The target is aldose 1-epimerase from Bacteroidales.

Target sequence: MDNVLIGYDSLAGYLEDSYYMGATIGRFANRIADASFTIDRKTFHLEANDGNNTNHGGFSGFHNKVWQWEELPDGIRFSLYSPDGEGGFPGNIRVITDYRFNEDNELSVRHYAETDCATYINMTNHAYFNLCGKGKKITEHRLHIPADRILDTTPAFIPTGKRMNVKNTPFDFTSLKPIGTDLYADHEQLLWNKGYNHCYILKDEISVEMLEAASLYEPVTGRNMTVMTDLPAVLLYTAGYYERPDTAVCLETQFYPDTPSHSDFPSCLVLPEKAYEHCTLFHFQVQKEE

Starting minibinder sequence: MSRKEDFLEDIYFFILEREGRRDRPHRLHASQFFHEFLDLVMDFMVNGGDDPEDRRELMRAIKEMIKEYQEEAEEMYDEDRRRRRRR

In silico complex, binder last:
């Protein structure tokens, strides 16, 4: 059986990776405009690793780290310390990422962090899925995202602050459809991104409720993946910038990109008195059609 | 003793580990682990899933995989540091 994740054959591949292949992303997933943000009138300057912007935590992001680990009864706990000023981010933080396989046959990913002063934290996992097998196009995978809006972006992939309704657009996955159906449509948001690379809005505010973020079904193998999360968004990325375009799909559960620049976005500001804690569940099954 | 001082001590141990000190903590690259962990879970779901013995075998395989990847990661980390120092 082929693995449903795209990955490297050895650690050397991950050390040389430029695609964030399966990476734990932090401190901040996706972009922060102008590589800066302000907390209480103090401006913090981050690493500009994507033009003038910060992407995925900058050059010092968590994807380049080797984590401390310990066994759990049903999985593994990774831990990391990120000192004040790393990547330009304020605060010393203690980070925990738990991978667990529970008694309900769910793979859970839990991100937890404590800080000693106010900072921004937005973590995700950048897994590249292919339910058909490595190297094959994902255009016949059928996708459902129960979200009727996405964030509008600039050509530099920065949110404008405007939310766009997906109805009657290539971005409508509110009913199950093949990813390839509209992937090559003549729409500027698809052309700029070389396919899908878009933030789907699950929640307009923070809550503890676990919601379905997406379902992905591959009809040849019958493989199905359902993603549940308490996070307010899921990024759909069809790997247009990968070395083999359209051979993987990412479903990155997170806070909205560029949240520090938008006061009306669900906040991911973390204070010393309340830890950051969020969970995503992956449920895999085989469902053969008659 | 302040919580900040506890954090700074933990960061100091992390820095010692990067310098190749003998008593460094256990290390594993999370992306490599997630890729192989999901492979084991997926095989379990396709080929088993209801028998308690199959679940115990899955958990044993995961623990063996962790041990193997820890050894590989530590060897690669040590070799990379030696190469940098030779420059």
């Amino acid at each position: 059986m082929d693995n449903v994740l795209i990955g490297y054959d050895s650690l050397a591949g991950y050390l040389e990776d430029s695609y964030y292949m399966g990476a734990t992303i932090g401190r901040f997933a996706n972009r922060i405009a102008d590589a800066s943000f302000t907390i209480d009138r103090k401006t913090f300057h981050l690493e500009a690793n994507d033009g003038n912007n910060t992407n995925h935590g900058g050059f010092s992001g968590f994807h380049n780290k080797v984590w401390q680990w310990e066994e759990l009864p049903d999985g593994i706990r990774f831990s990391l310390y990120s000192p004040d000023g790393e990547g330009g981010f304020p605060g010393n933080i203690r980070v925990i990422t738990d991978y667990r396989f529970n008694e309900d046959n769910e793979l859970s990913v839990r991100h937890y962090a404590e800080t000693d002063c106010a900072t921004y934290i937005n973590m995700t996992n950048h897994a590249y899925f292919n339910l058909c097998g490595k190297g094959k196009k994902i255009t016949e995978h059928r996708l459902h995202i129960p979200a009727d809006r996405i964030l509008d972006t600039t050509p530099a992939f920065i949110p404008t602050g405007k939310r766009m309704n997906v109805k009657n657009t290539p971005f409508d996955f509110t009913s199950l459809k093949p990813i390839g159906t509209d992937l090559y449509a003549d729409h500027e948001q698809l052309l700029w991104n070389k396919g899908y690379n878009h933030c789907y809005i699950l929640k307009d505010e923070i809550s503890v409720e676990m919601l379905e973020a997406a379902s992905l079904y591959e009809p040849v193998t019958g493989r199905n993946m359902t993603v549940m999360t308490d996070l307010p968004a899921v990024l759909l990325y069809t790997a247009g910038y990968y070395e083999r375009p359209d051979t993987a799909v990412c479903l990155e559960t997170q806070f909205y990109p560029d949240t520090p620049s938008h006061s009306d976005f669900p906040s991911c500001l973390v204070l010393p008195e309340k830890a950051y804690e969020h969970c995503t569940l992956f449920h895999f099954q085989v469902q053969k059609e008659e | 003793m302040s919580r900040k001082e506890d954090f700074l001590e933990d960061i100091y141990f992390f820095i010692l580990e990067r310098e190749g000190r003998r008593d460094r903590p256990h290390r594993l690259h999370a992306s490599q682990f997630f890729h192989e962990f999901l492979d084991l879970v997926m095989d379990f779901m396709v080929n088993g899933g209801d028998d308690p013995e199959d679940r115990r075998e899955l958990m044993r395989a995961i623990k063996e995989m962790i041990k193997e990847y820890q050894e590989e990661a530590e060897e690669m980390y040590d070799e990379d540091r030696r190469r940098r120092r030779r420059r």

All structures and binding outcomes here come from computation rather than experiment.

## Design 1: F34D

What happens when F34D puts an acid in the binder's second helix?

Result: The design ranks lower than the starting sequence, which remains the parent. A large hydrophobic ring gives way to a small charged group, but neither binder is placed reliably on the target, so contacts cannot explain the drop.

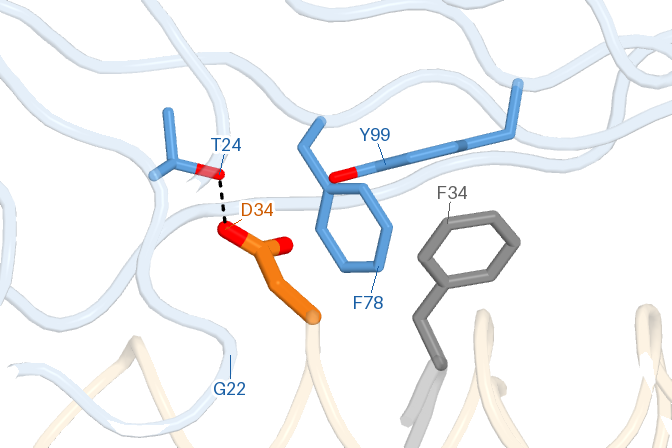
F34D near target G22, F78 and Y99, with the old binder overlaid on the new pose (old side chain gray, new orange, target residues blue). These views use one predicted model apiece and draw its polar contacts as dashes; the text follows the consensus of the predictions, so the two can differ.

## Design 2: H35K+Q70N

How does the binder fare with H35K+Q70N, in helices 2 and 3?

Result: It ranks about level with the parent, which stays. With a lysine at 35 and a shorter amide at 70, the binding geometry is still uncertain.

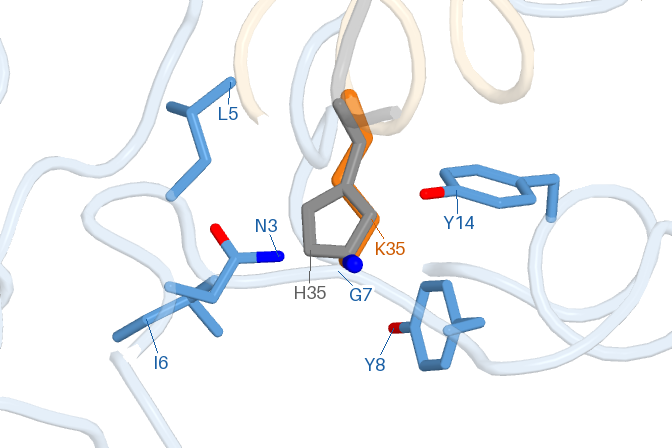
H35K beside target N3, L5, G7 and Y14.

## Design 3: L38F

Does L38F, an aromatic ring for a branched side chain in helix 2, change the prediction?

Result: This is a better predicted binder, and it becomes the parent. The binder now has a credible pose, with F38 nestled against target V4, L5, L107, F129, F282 and F284. The larger, flat ring probably fills this hydrophobic pocket better than leucine does.

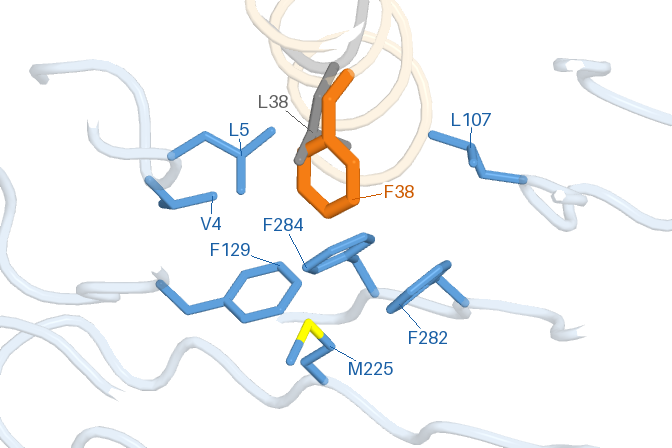
L38F among target V4, L5, L107, F129, F282 and F284.

## Design 4: K4Q+A30Y

What follows from K4Q+A30Y, in helices 1 and 2?

Result: The design comes out far behind in the prediction and is dropped. In the parent, binder K4 touches target L15, while A30 sits against target W67 and F78. The variant has no dependable placement. Tyrosine may be too bulky for alanine's space, though the two edits are not separated.

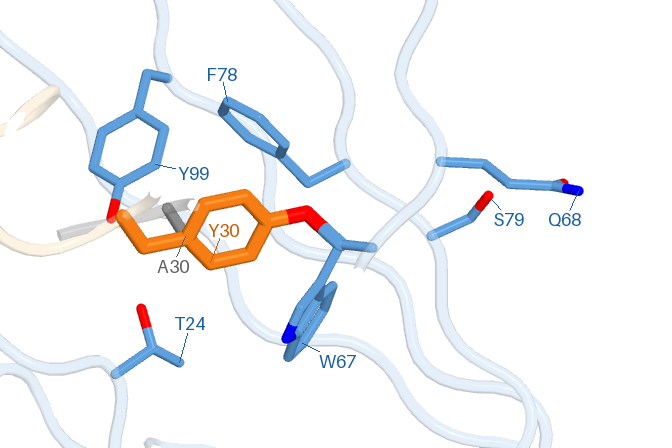
A30Y near target W67, F78 and Y99.

## Design 5: S31D+L58Q

How does S31D+L58Q, in helices 2 and 3, compare with the parent?

Result: It ranks far lower, so the parent stays. Binder S31 rests against target Y14 and hydrogen-bonds to the backbone of G22, while binder L58 meets target F101. After the edits, the pose is uncertain. Burying a charge at 31 could be costly, as could making 58 polar beside an aromatic ring.

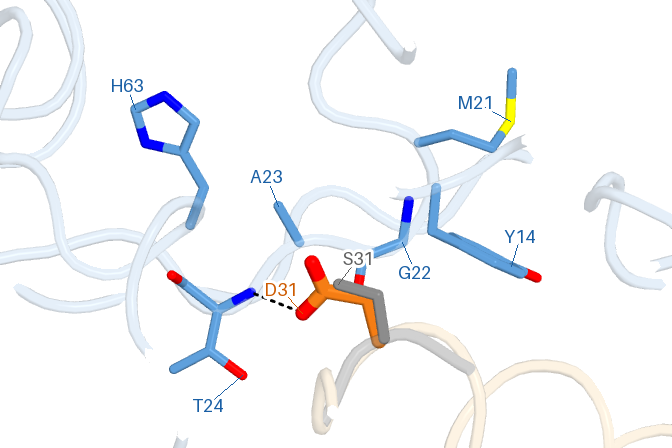
S31D beside target Y14, G22 and A23.

## Design 6: R55Y+I66F

What do two new aromatic rings in helix 3, R55Y+I66F, do?

Result: The pair underperforms in silico and is not kept. The parent's R55 lies against target F101 and hydrogen-bonds to the backbone of F101 and N102, and its I66 touches target W69 and I76. The variant cannot be placed with confidence. Lost hydrogen bonds or crowding might be responsible.

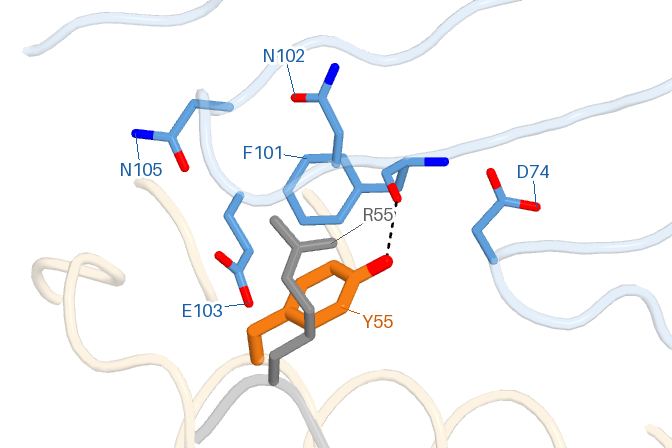
R55Y near target D74, F101 and N102.

## Design 7: Q32R+F38M

Where does Q32R+F38M, both in helix 2, rank?

Result: It ranks lower, and the parent stands. Before the edits, binder Q32 contacts target L11 and Y14, and binder F38 fills its hydrophobic pocket. Afterward, no clear pose emerges. Flexible methionine may fit that pocket less well than a ring, but the new charge at 32 could also matter.

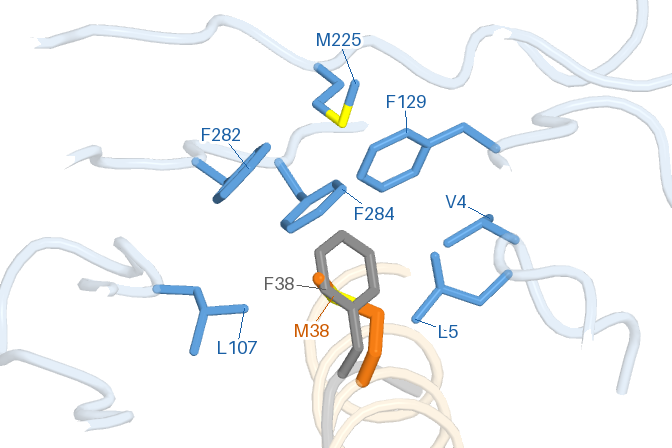
F38M among target V4, L107, F129, F282 and F284.

## Design 8: R55Y

What does R55Y do on its own?

Result: The design is less likely to bind, by the model, and is set aside. Its placement becomes doubtful even without I66F. Tyrosine probably cannot reproduce the hydrogen bonds that arginine's long, flexible side chain makes to the target backbone at F101 and N102.

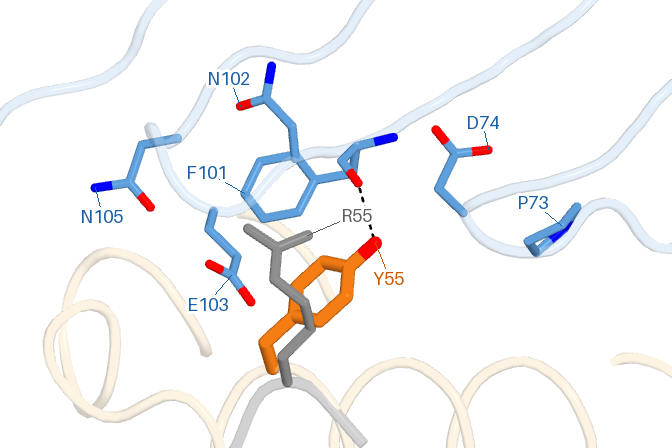
R55Y alone, near target P73, D74, F101 and N102.

## Design 9: Q70I

How does the prediction respond to Q70I in helix 3?

Result: The variant is a poorer predicted binder, so glutamine stays. Binder Q70 hydrogen-bonds to target W69, which isoleucine's side chain cannot do. That loss may explain the drop, although the new pose is too uncertain to show it.

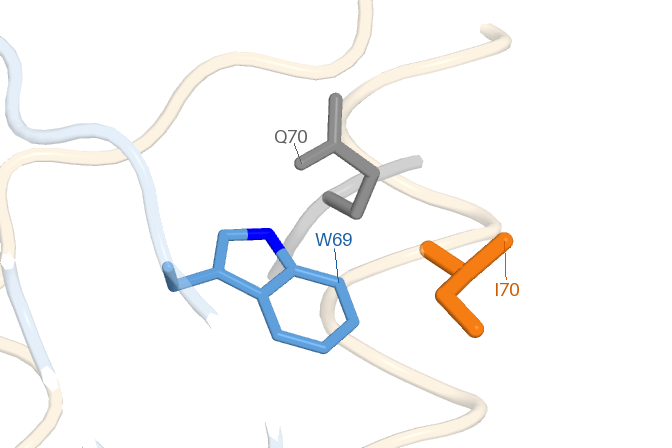
Q70I beside target W69, with the variant overlaid on the parent's pose.

## Design 10: E72Y

What comes of E72Y, trading an acid for a ring in helix 3?

Result: It comes out behind in the prediction and is discarded. Binder E72 touches target L11 and hydrogen-bonds to its backbone, whereas the tyrosine variant lacks a trustworthy pose. A carboxylate likely suits this backbone site better than a bulky phenol.

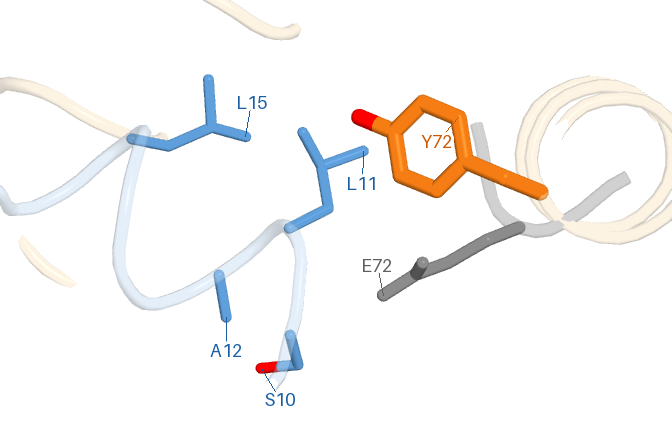
E72Y near target S10, L11, A12 and L15, with the variant overlaid on the parent's pose.

## Design 11: F34R+F44L

What if F34R+F44L replaces two rings in helix 2?

Result: The design underperforms by a wide margin in silico, leaving the parent in place. Binder F34 sits against target L5, Y99, V109 and N125, and binder F44 against target F101. The variant's position is unresolved. Charge probably suits the largely hydrophobic site at 34 poorly, consistent with F34D, though F44L may contribute.

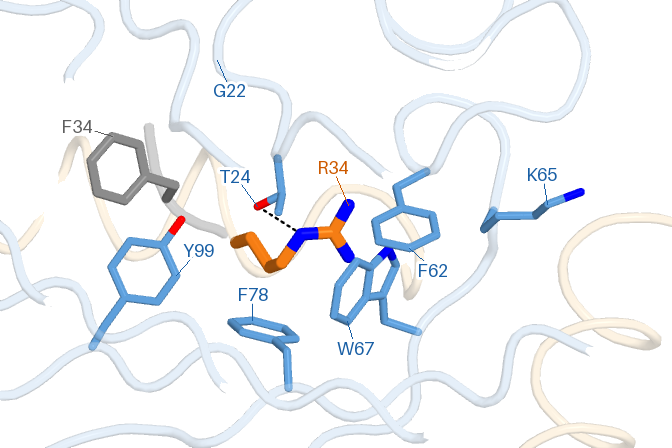
F34R near target G22, W67, F78 and Y99.

## Design 12: R27Y+D39N

What is the effect of R27Y+D39N, in a binder loop and helix 2?

Result: The design outperforms the parent in silico and replaces it. Binder Y27 keeps arginine's contacts with target V66 and W67. Where D39 only touches target N3, N39 also hydrogen-bonds to it and to the backbone of target V4, and reaches target M1. Binder L40 gains contact with M1 too, while binder F37 loses target R100.

Asparagine can donate hydrogen bonds that aspartate cannot, and tyrosine may suit its nonpolar neighbours. Neither edit is tested alone.

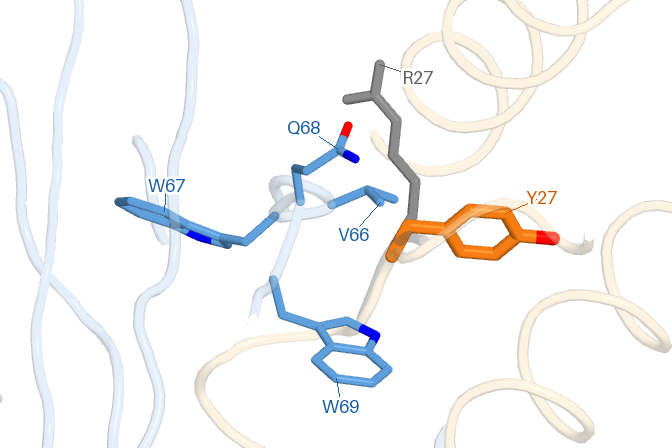
R27Y beside target V66, W67, Q68 and W69.

## Design 13: Q32Y+F44W

How do the larger side chains of Q32Y+F44W fare in helix 2?

Result: The design ranks lower and is not carried forward. Binder Y32 keeps target L11 and Y14 and adds S10, while binder W44 still meets target F101. Other contacts shift both ways: binder H35, for example, gains target Y14 but loses its hydrogen bond to target N3. These mixed changes do not clearly explain the drop.

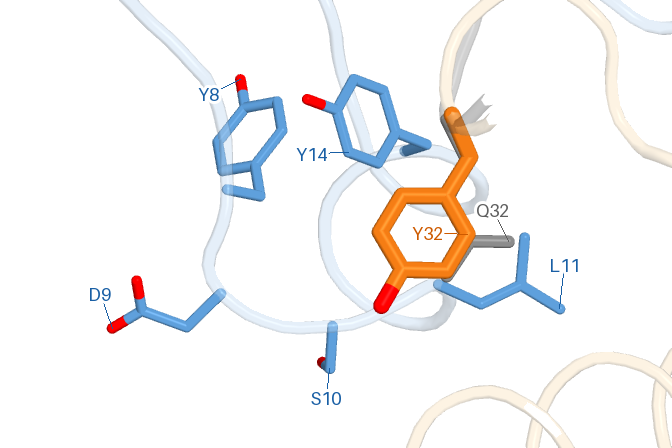
Q32Y near target S10, L11 and Y14.

## Design 14: R55N+E72L

What happens when R55N+E72L removes two charges from helix 3?

Result: This is a far poorer predicted binder, and the parent stays. Binder R55 and E72 touch target F101 and L11, respectively, and hydrogen-bond to their backbones. The variant has no reliable pose. Asparagine may be too short to reach, and leucine's side chain cannot hydrogen-bond, but each edit's share is unknown.

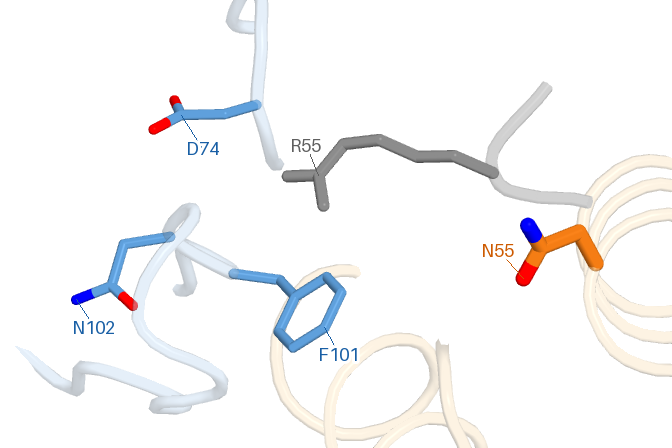
R55N near target D74, F101 and N102, with the variant overlaid on the parent's pose.

## Design 15: F7R+M42A

How does F7R+M42A, in helices 1 and 2, compare with the parent?

Result: It comes out far ahead in the prediction and becomes the parent. Binder F7 lies against target L11, L15 and V66. Of these, R7 keeps only L15, but it hydrogen-bonds to target N64 and the backbone of Y14. Binder A42 retains methionine's contact with target F284 and gives up V4.

Elsewhere, binder K4 forms a salt bridge with target E16 and binder I11 reaches target L15, while a few contacts vanish, including binder R3's bond to the backbone of target D17. New polar anchoring of helix 1 may drive the gain, or the smaller residue at 42 may ease the fit.

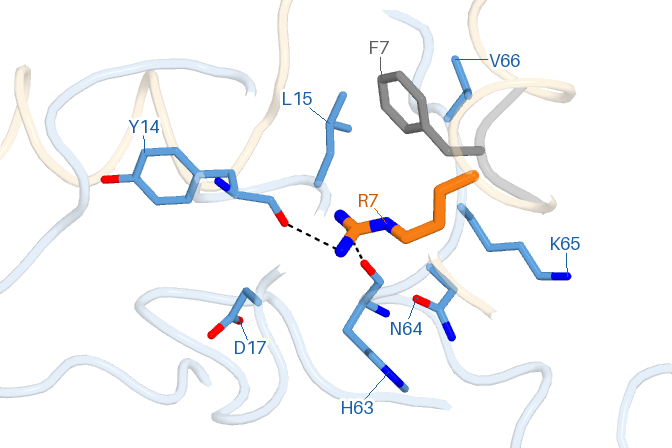
F7R beside target Y14, L15, N64 and V66.

## Design 16: H29L

What does H29L do in the loop before helix 2?

Result: By the model, the design is less likely to bind, so histidine stays. Binder L29 keeps target L11 and Y14 and adds L15. Its neighbours rearrange: binder Y27 trades target L11 for W67 and Q68, and binder L28 loses target F78. The loop may sit less well, but the contacts give no clear cause.

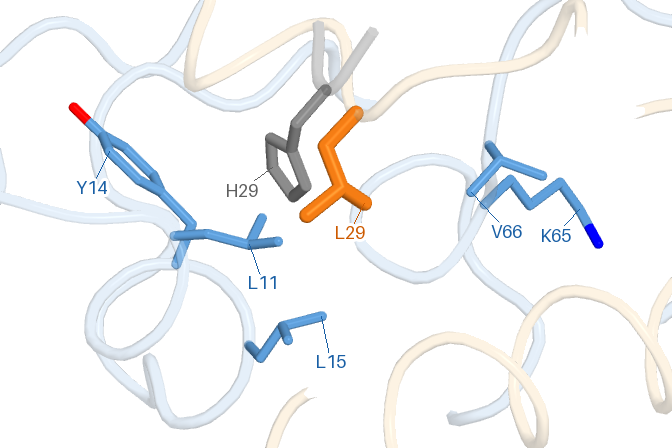
H29L near target L11, Y14 and L15.

## The overall best design

Design 15 ranks far higher than the start and carries F7R+R27Y+L38F+D39N+M42A.

Final sequence: MSRKEDRLEDIYFFILEREGRRDRPHYLHASQFFHEFFNLVADFMVNGGDDPEDRRELMRAIKEMIKEYQEEAEEMYDEDRRRRRRR

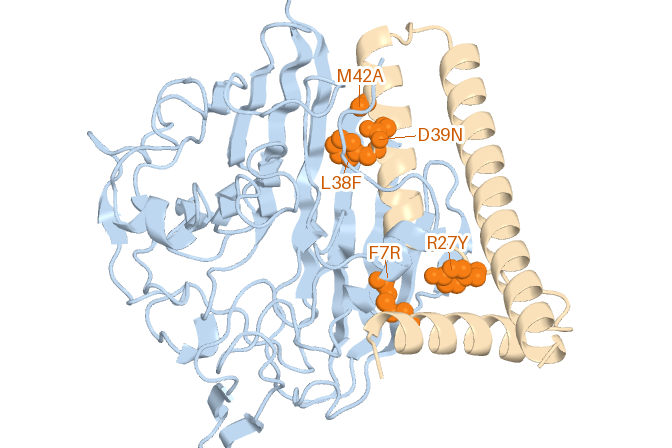
The final complex, with the target pale blue, the binder pale orange and side chains that differ from the start as orange spheres.

## What this target wants

The predictions favor a hydrophobic face on binder helix 2. Phenylalanine at 38, in the pocket around target L107, F129 and F282, is the only gain traced to a single edit. Binder F33, F34 and F37 gather around target Y99, while binder V41, F44 and M45 cover target F101. Small residues at binder 30 and 31 also appear preferred, on evidence from paired edits.

Around this core, the predictions favor polar side chains: binder R55 and E72 for the target backbone, and Q70 beside target W69. Binder R7 and N39 add hydrogen bonds, although their benefit is seen only together with A42 and Y27, respectively.

The predictions argue against charge at binder 34, tyrosine at 55 or 72, isoleucine at 70 and leucine at 29. Extra bulk or hydrophobicity is no general remedy, especially where it replaces a hydrogen-bonding side chain.